A tyrosine on a strand, with a histidine and a run of threonines in the neighboring loop, marks the site where this nanobody meets its target. That target is an Imm33 domain-containing immunity protein from Microbacteriaceae, or possibly one domain of it. All structures and binding changes here come from computation, and none has been checked by experiment.

Target sequence: MDGELTVGASLSLIGGAWSWPVHGLRHPPTTHTTGWYLWTGELSDADDFFLPWHLSHVLERLPLLGRVLESPPGSRFVVAPGYEDVWHDPSLSDV

Starting nanobody: QVQLQESGGGLVQAGGSLRLSCAASGNLSEFDILGWYRQAPGKERELVASILGGLMKKYADSVKGRFTISRDNAKNTVYLQMNSLKPEDTAVYYCAAGYLDLVTTRWYLEEGYDYWGQGTQVTVSS

Folding the sequences together gives this model.
Amino acid sequence: MDGELTVGASLSLIGGAWSWPVHGLRHPPTTHTTGWYLWTGELSDADDFFLPWHLSHVLERLPLLGRVLESPPGSRFVVAPGYEDVWHDPSLSDV
Amino acid sequence: QVQLQESGGGLVQAGGSLRLSCAASGNLSEFDILGWYRQAPGKERELVASILGGLMKKYADSVKGRFTISRDNAKNTVYLQMNSLKPEDTAVYYCAAGYLDLVTTRWYLEEGYDYWGQGTQVTVSS
Repeated sequence: MDGELTVGASLSLIGGAWSWPVHGLRHPPTTHTTGWYLWTGELSDADDFFLPWHLSHVLERLPLLGRVLESPPGSRFVVAPGYEDVWHDPSLSDV
Repeated sequence: QVQLQESGGGLVQAGGSLRLSCAASGNLSEFDILGWYRQAPGKERELVASILGGLMKKYADSVKGRFTISRDNAKNTVYLQMNSLKPEDTAVYYCAAGYLDLVTTRWYLEEGYDYWGQGTQVTVSS
């Protein structure tokens, strides 16, 4: 059940042809979504930029994210090997 | 039993804008999927826009760049901002809500919505 919770992830990240850093932001969750949105490279507002991806698959691919993904709604991060920045973005509470 | 009620429809000139609202009687924050559909006379009901969570969105090709779906959990409301309206956008617009049940990547399909509103008429004059 928990492994079936969903994040939004950019196609670049899902496809495996990406590079660090990984960015994240967290909106309020819904019944089956975590509220997490994860991407690499430049953030885009294109309609299909984020696609649904199971949390279990994220953690399999990117175990480095395990701790930061526990951060509460309103959190943002930038993560790479040896680097972690997590902060609060109040604009995310408007979603 | 959740009830959905659309508002904000009406008559508008081509090139104009409208914002549709959909109020839920239940807690909107629990729904994974929210959407807007429309049906013009003599046509089948078609997807306009869907949102999964807060940022996973799907739009019909005919409205991309002109329409924006959004949700406001604090106001218990989902919106459709419609800009650059055309006579072809004339239809009854329906709000819908549902839960994610993923065995497919096509989460926005009509059968994924459990609750539907009664519709609001949008008429775009030339």

Residues are numbered sequentially along each chain. The tyrosine is target Y37, which faces the binder's CDR2 loop. CDR1 lies against target T30, T31 and H32, while CDR3 reaches target T6, P52 and H54. Each candidate edits the binder and is compared with the working design, the best sequence so far.

What does G53->T do in CDR2? Prediction: the modelled interaction gets much weaker. The glycine only grazes target T33 and Y37, but with threonine there is no reliable placement of the binder. A branched side chain may not fit here, or the loop may need a backbone shape that comes easily only to glycine.

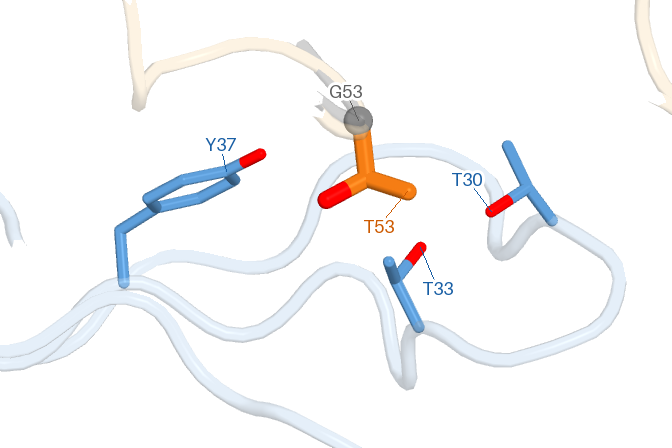
G53->T overlaid on the earlier pose near target T30, T33 and Y37, with the old residue in gray, the new side chain in orange and target residues in blue. Here and below, any dashes link polar atoms that lie close in one sampled model; some don't hold up in repeat predictions, and the text doesn't count them.

How does D32->N, an acid-to-amide edit in CDR1, fare? Prediction: the modelled interaction weakens sharply. The aspartate hydrogen-bonds to target T30 and H32 and to the backbone of T31 and H32, and it also rests against H32. Asparagine yields no dependable pose. Although similar in size, it loses the charge and replaces an acceptor oxygen with a donor group, which probably mismatches this cluster of partners.

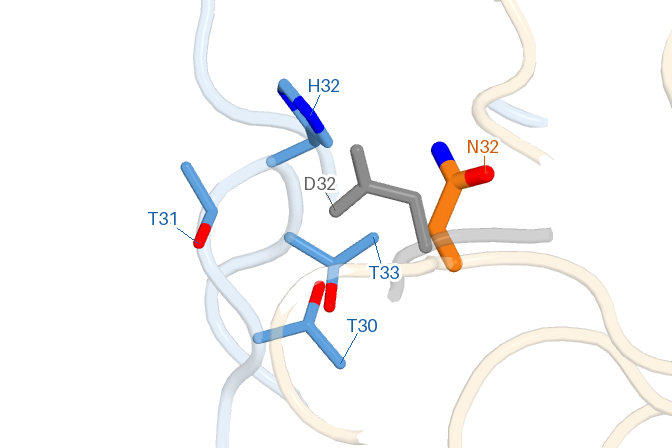
D32->N beside target T30, T31, H32 and T33.

What follows when Y59->F removes a hydroxyl from CDR2? Prediction: the modelled interaction stays about the same. Both rings lie against target D47, so the hydroxyl seems to add little. The working design keeps its tyrosine.

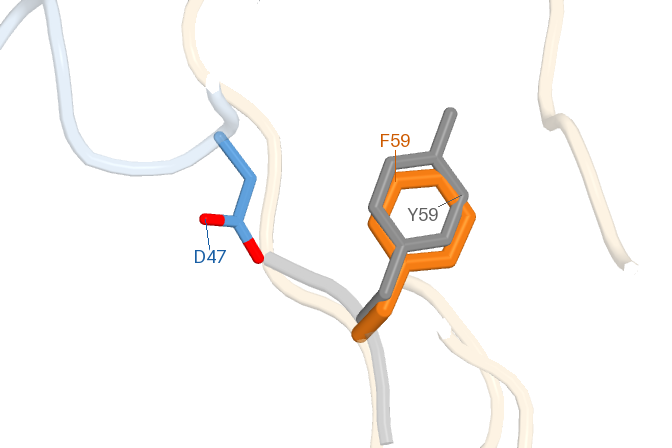
Y59->F next to target D47.

How does CDR2 respond to L55->Q? Prediction: the modelled interaction becomes far weaker. The leucine nestles against target H27 and Y37, and its backbone hydrogen-bonds to Y37. With glutamine, the complex has no convincing arrangement. A polar amide is likely a poor substitute for a compact hydrocarbon against those rings.

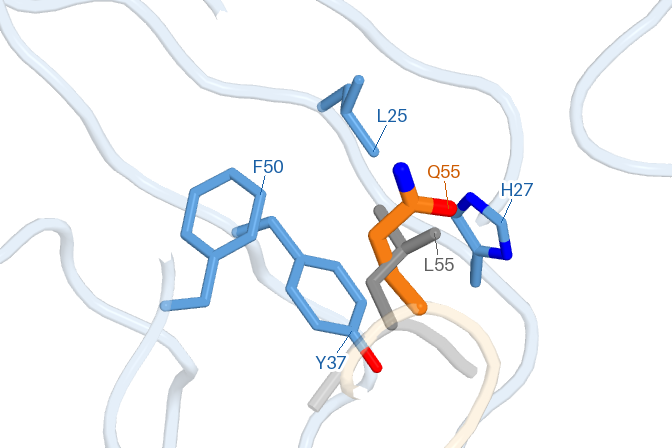
L55->Q among target L25, H27, Y37 and F50.

What about G53->K, which puts a long, charged side chain in CDR2? Prediction: a much weaker modelled interaction. The glycine's faint contact with target T33 and Y37 gives way to an uncertain pose. Lysine and threonine differ greatly in chemistry, so their shared result suggests a problem of space or backbone geometry.

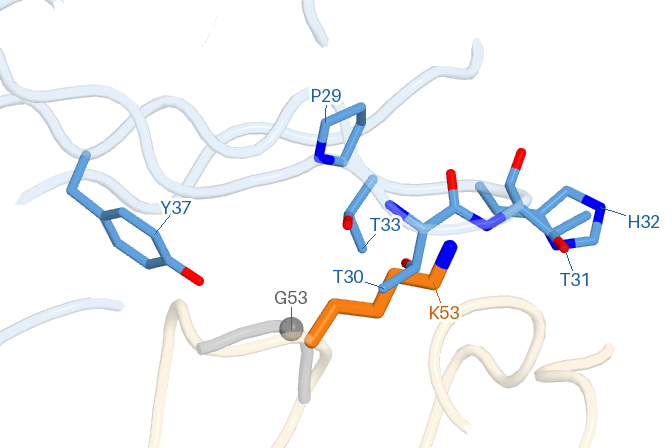
G53->K overlaid on the earlier pose near target P29, T30, T31, H32, T33 and Y37.

What happens with an aromatic ring in CDR2, through L55->F? Prediction: the modelled interaction gets weaker. Phenylalanine keeps the contacts with target H27 and Y37 and adds F50, but this position's backbone hydrogen bond to Y37 disappears. Binder L52 makes one instead.

Around target D47, binder Y59 loses contact, while binder K58 moves against it and binder K64 forms a salt bridge. The larger ring apparently shifts how the binder sits, and the new contacts do not make up for the disturbance.

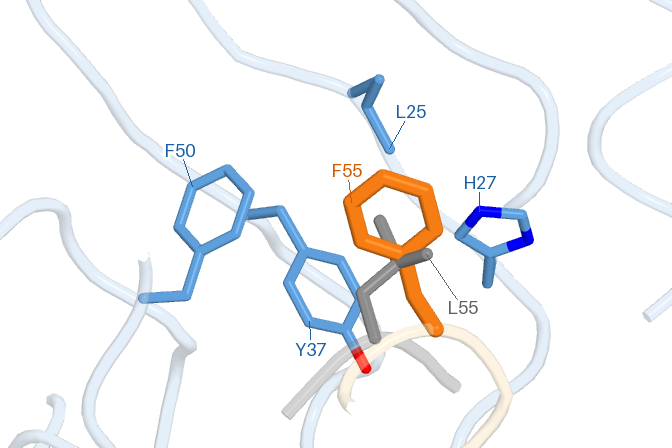
L55->F with target L25, H27, Y37 and F50.

How does leucine's isomer compare, in L55->I? Prediction: the modelled interaction is greatly weakened. Where leucine fits against target H27 and Y37, isoleucine produces no trustworthy pose. The two are equally large and similarly hydrophobic, but isoleucine branches closer to the backbone, so shape seems to matter as well as greasiness.

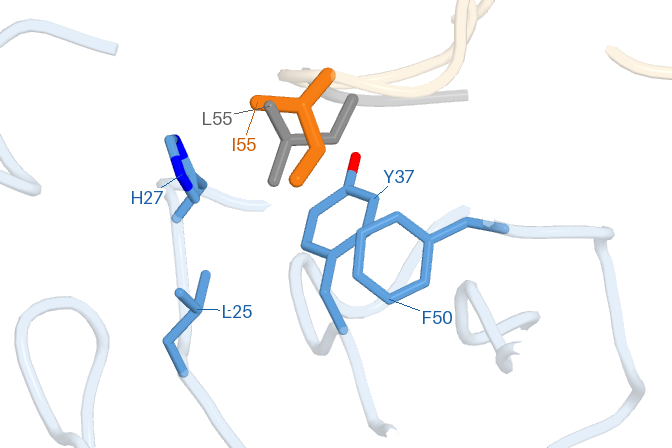
L55->I near target L25, H27, Y37 and F50.

What does a single methyl group do in G53->A? Prediction: the modelled interaction again gets much weaker. Even alanine leaves the binder without a well-defined position. Despite hardly contacting target T33 and Y37, glycine appears essential, perhaps because it lets the neighboring binder residues G54 and L55 present their backbones to Y37.

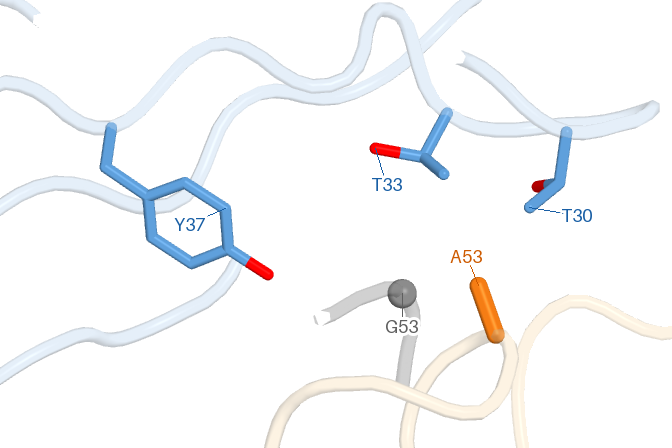
G53->A beside target T30, T33 and Y37.

What comes of F31->I in CDR1? Prediction: the modelled interaction gets stronger. Both side chains only brush target T30, and the contact gained lies elsewhere, between binder L102 and target E4. The local contacts do not explain the improvement, though a smaller residue might help CDR1 settle between its hydrogen-bonding residues, E30 and D32. The working design now carries I31.

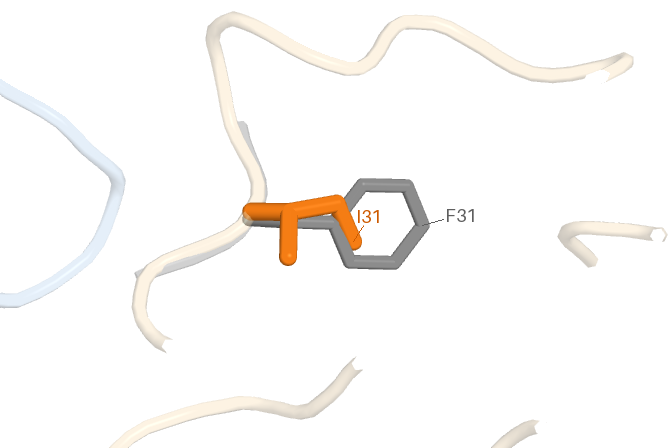
F31->I, with no target residue near enough to be drawn.

What is the effect of L109->G in CDR3? Prediction: the modelled interaction weakens. Neither residue makes lasting contact with the target, yet binder L100 loses the contact it has with target H32 in the working design. The leucine may support CDR3 from within, whereas glycine would leave the loop looser.

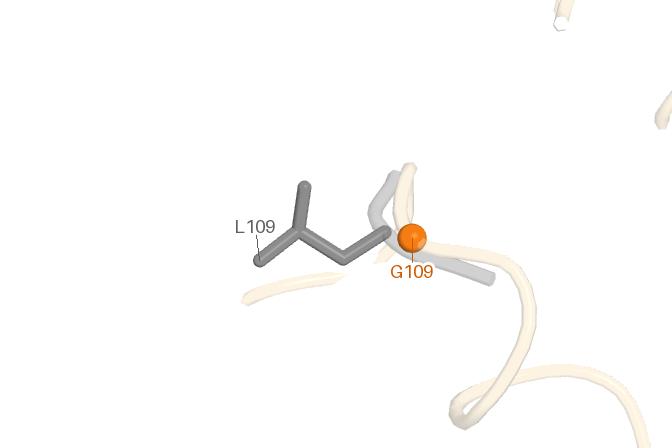
L109->G, with no target residue within drawing range.

How does Y99->S play out near the start of CDR3? Prediction: the modelled interaction becomes much weaker. The tyrosine lies against target T31 and H32, and the serine variant cannot be placed with confidence. Serine keeps a hydroxyl but lacks the ring's reach and broad surface, which probably help cover this target loop.

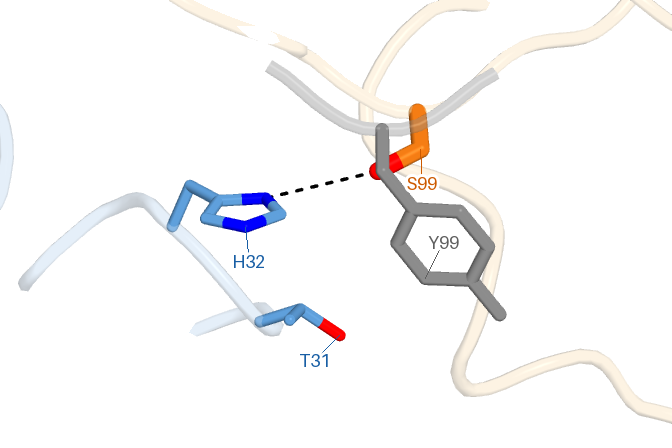
Y99->S facing target T31 and H32.

What happens when L52->R brings a positive charge to CDR2? Prediction: the modelled interaction weakens drastically. Leucine sits against target T33 and P52, while arginine gives no credible pose. Those partners offer no opposite charge, so a long, charged side chain is likely both awkward to fit and costly to bury.

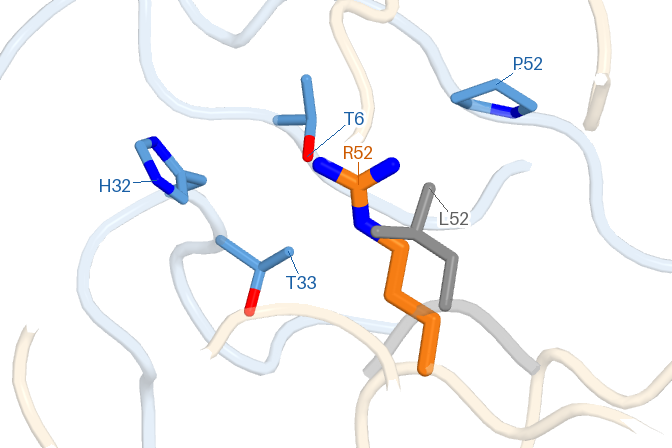
L52->R among target T6, H32, T33 and P52.

What does V103->P do in the middle of CDR3? Prediction: the modelled interaction grows stronger. Neither valine nor proline consistently touches the target, but the surrounding contacts change. Binder T104 now meets target P52, and binder D32 rests against target T31. Meanwhile binder Y99 loses target H32, and binder L102 loses target E4.

Proline restricts the backbone, so it may hold CDR3 in a shape that suits the site. P103 joins I31 in the working design.

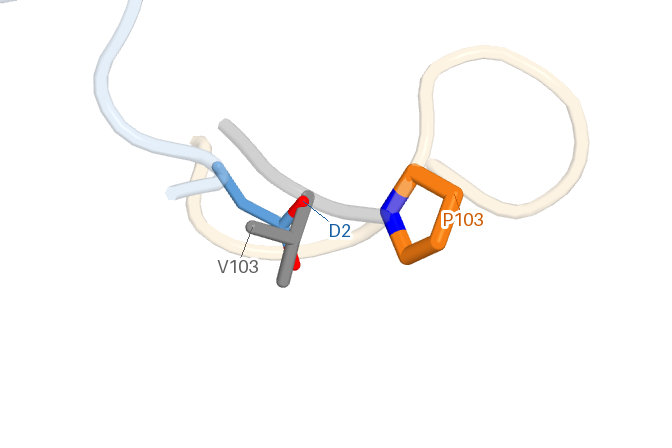
V103->P near target D2.

How does L55->F fare with I31 and P103 in place? Prediction: the modelled interaction gets far weaker. In this working design, leucine already reaches target F50 as well as H27 and Y37, and it retains its backbone hydrogen bond to Y37. Phenylalanine now gives no reliable pose. The loss is larger than before, perhaps because this interface has less freedom to shift around the ring.

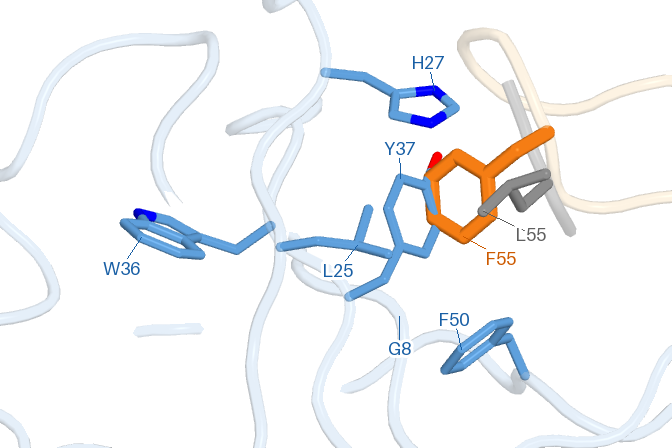
L55->F overlaid on the earlier pose among target G8, L25, H27, W36, Y37 and F50.

What changes when E30->D shortens an acid in CDR1? Prediction: the modelled interaction is essentially unchanged. Both residues hydrogen-bond to target T31 through their own backbone, including a bond to T31's backbone. That would explain why side-chain length matters little. E30 stays in the working design.

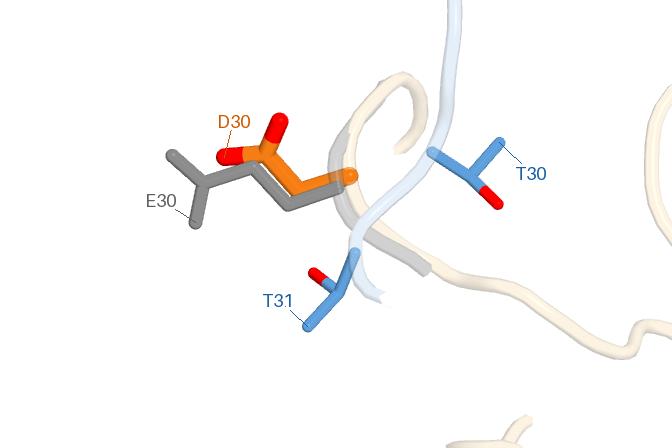
E30->D alongside target T30 and T31.

Where does P103->T lead in CDR3? Prediction: to a weaker modelled interaction. Threonine, like proline, has no persistent target contact. Binder L102 gains target H54, but binder T104 loses target P52. Proline comes out ahead of both valine and threonine, supporting the idea that its backbone constraint helps position T104.

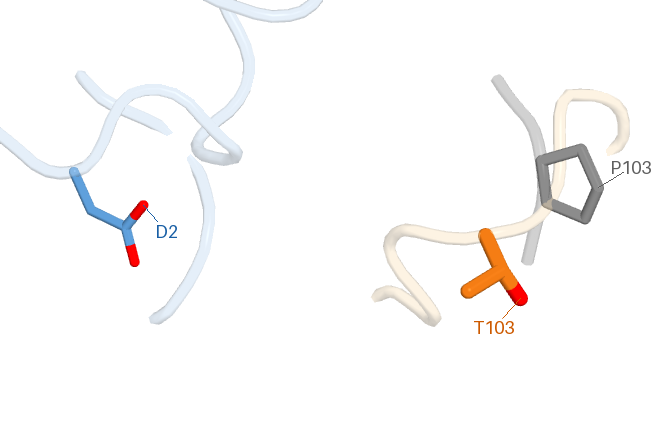
P103->T near target D2.

What is the result of W107->L in CDR3? Prediction: the modelled interaction gets weaker. Both residues lie against target P52, so the contact survives. Its quality may differ, however, since tryptophan offers the proline ring a broad aromatic face that leucine cannot supply.

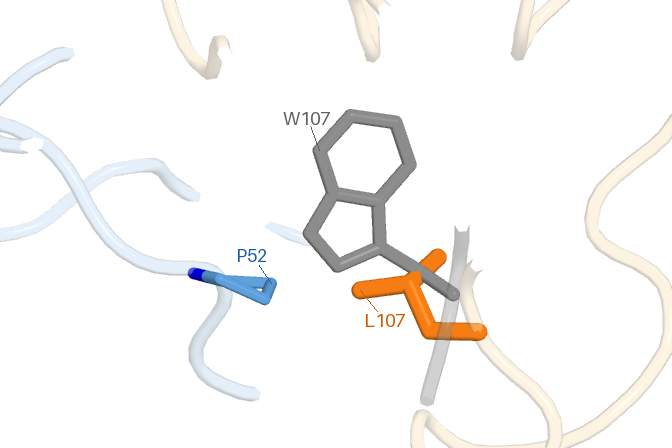
W107->L beside target P52.

What happens when L55->G removes a CDR2 side chain altogether? Prediction: the modelled interaction is much weaker. Leucine's contacts with target H27, Y37 and F50 give way to an unresolved pose. Glycine could in principle still make the backbone hydrogen bond to Y37, so the side chain's fit appears necessary too.

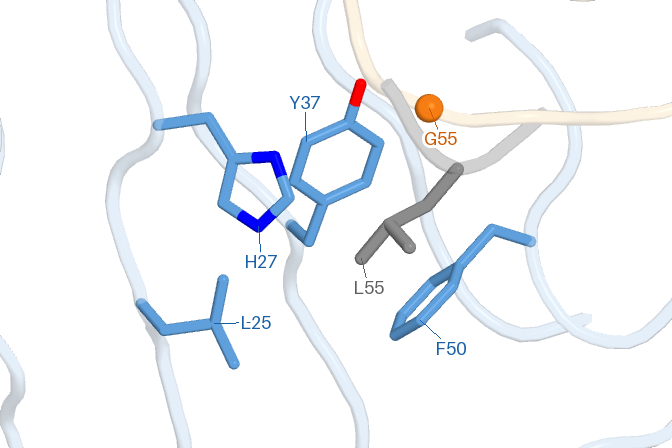
L55->G overlaid on the earlier pose near target L25, H27, Y37 and F50.

How does I31->V, one carbon shorter, compare in CDR1? Prediction: the modelled interaction holds roughly level. Valine, like isoleucine, only skims target T30. Either of these smaller branched residues seems to suit the position better than the original phenylalanine. The working design keeps I31.

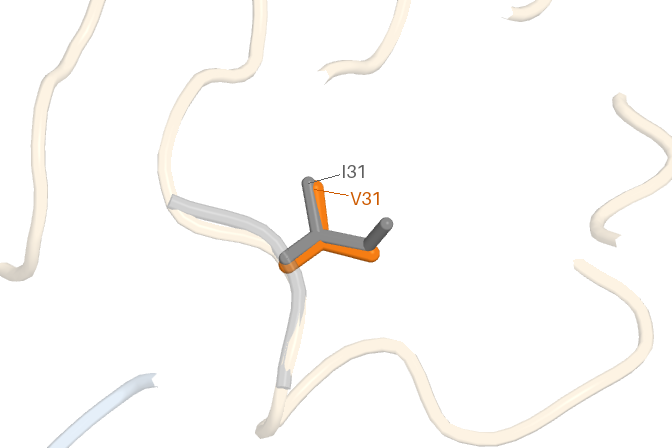
I31->V, with no target residue close enough to appear.

The best design overall is F31->I/V103->P. Its modelled interaction is much stronger than that of the starting nanobody, and its interface is predicted with confidence. Neither retained edit makes substantial contact with the target, so both probably act through the shape of their loops.

Final nanobody: QVQLQESGGGLVQAGGSLRLSCAASGNLSEIDILGWYRQAPGKERELVASILGGLMKKYADSVKGRFTISRDNAKNTVYLQMNSLKPEDTAVYYCAAGYLDLPTTRWYLEEGYDYWGQGTQVTVSS

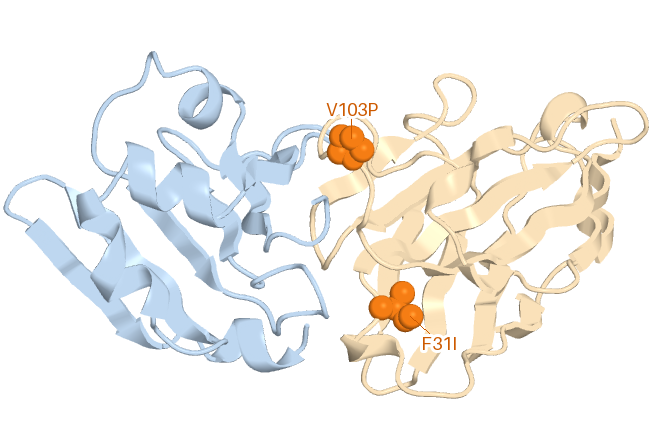
The whole final complex, with the target in pale blue, the binder in pale orange and the side chains changed by F31->I/V103->P as orange spheres.

For this target, the predictions favor a closely fitted CDR2 around target Y37. That means glycine at binder position 53, leucine at 55 against target H27, Y37 and F50, and leucine at 52 against target T33 and P52. Binder G54 adds a backbone hydrogen bond to target Y37, and binder M56 spans target V7, G8, Y37, F50 and P52, though neither was varied. Either tyrosine or phenylalanine serves at binder position 59, beside target D47.

At the target loop from T30 to H32, the predictions favor aspartate at binder position 32 for hydrogen bonding and tyrosine at 99 for cover, with either acid at 30 and isoleucine or valine at 31. In CDR3 they favor tryptophan at 107 against target P52, proline at 103 with T104 lying against target P52 and H54, and leucine at 109, probably for support.

The edits they disfavor are those that add a side chain at binder position 53, change the shape or polarity of L55, put arginine at 52, turn D32 into an amide, or shrink Y99, W107 or L109.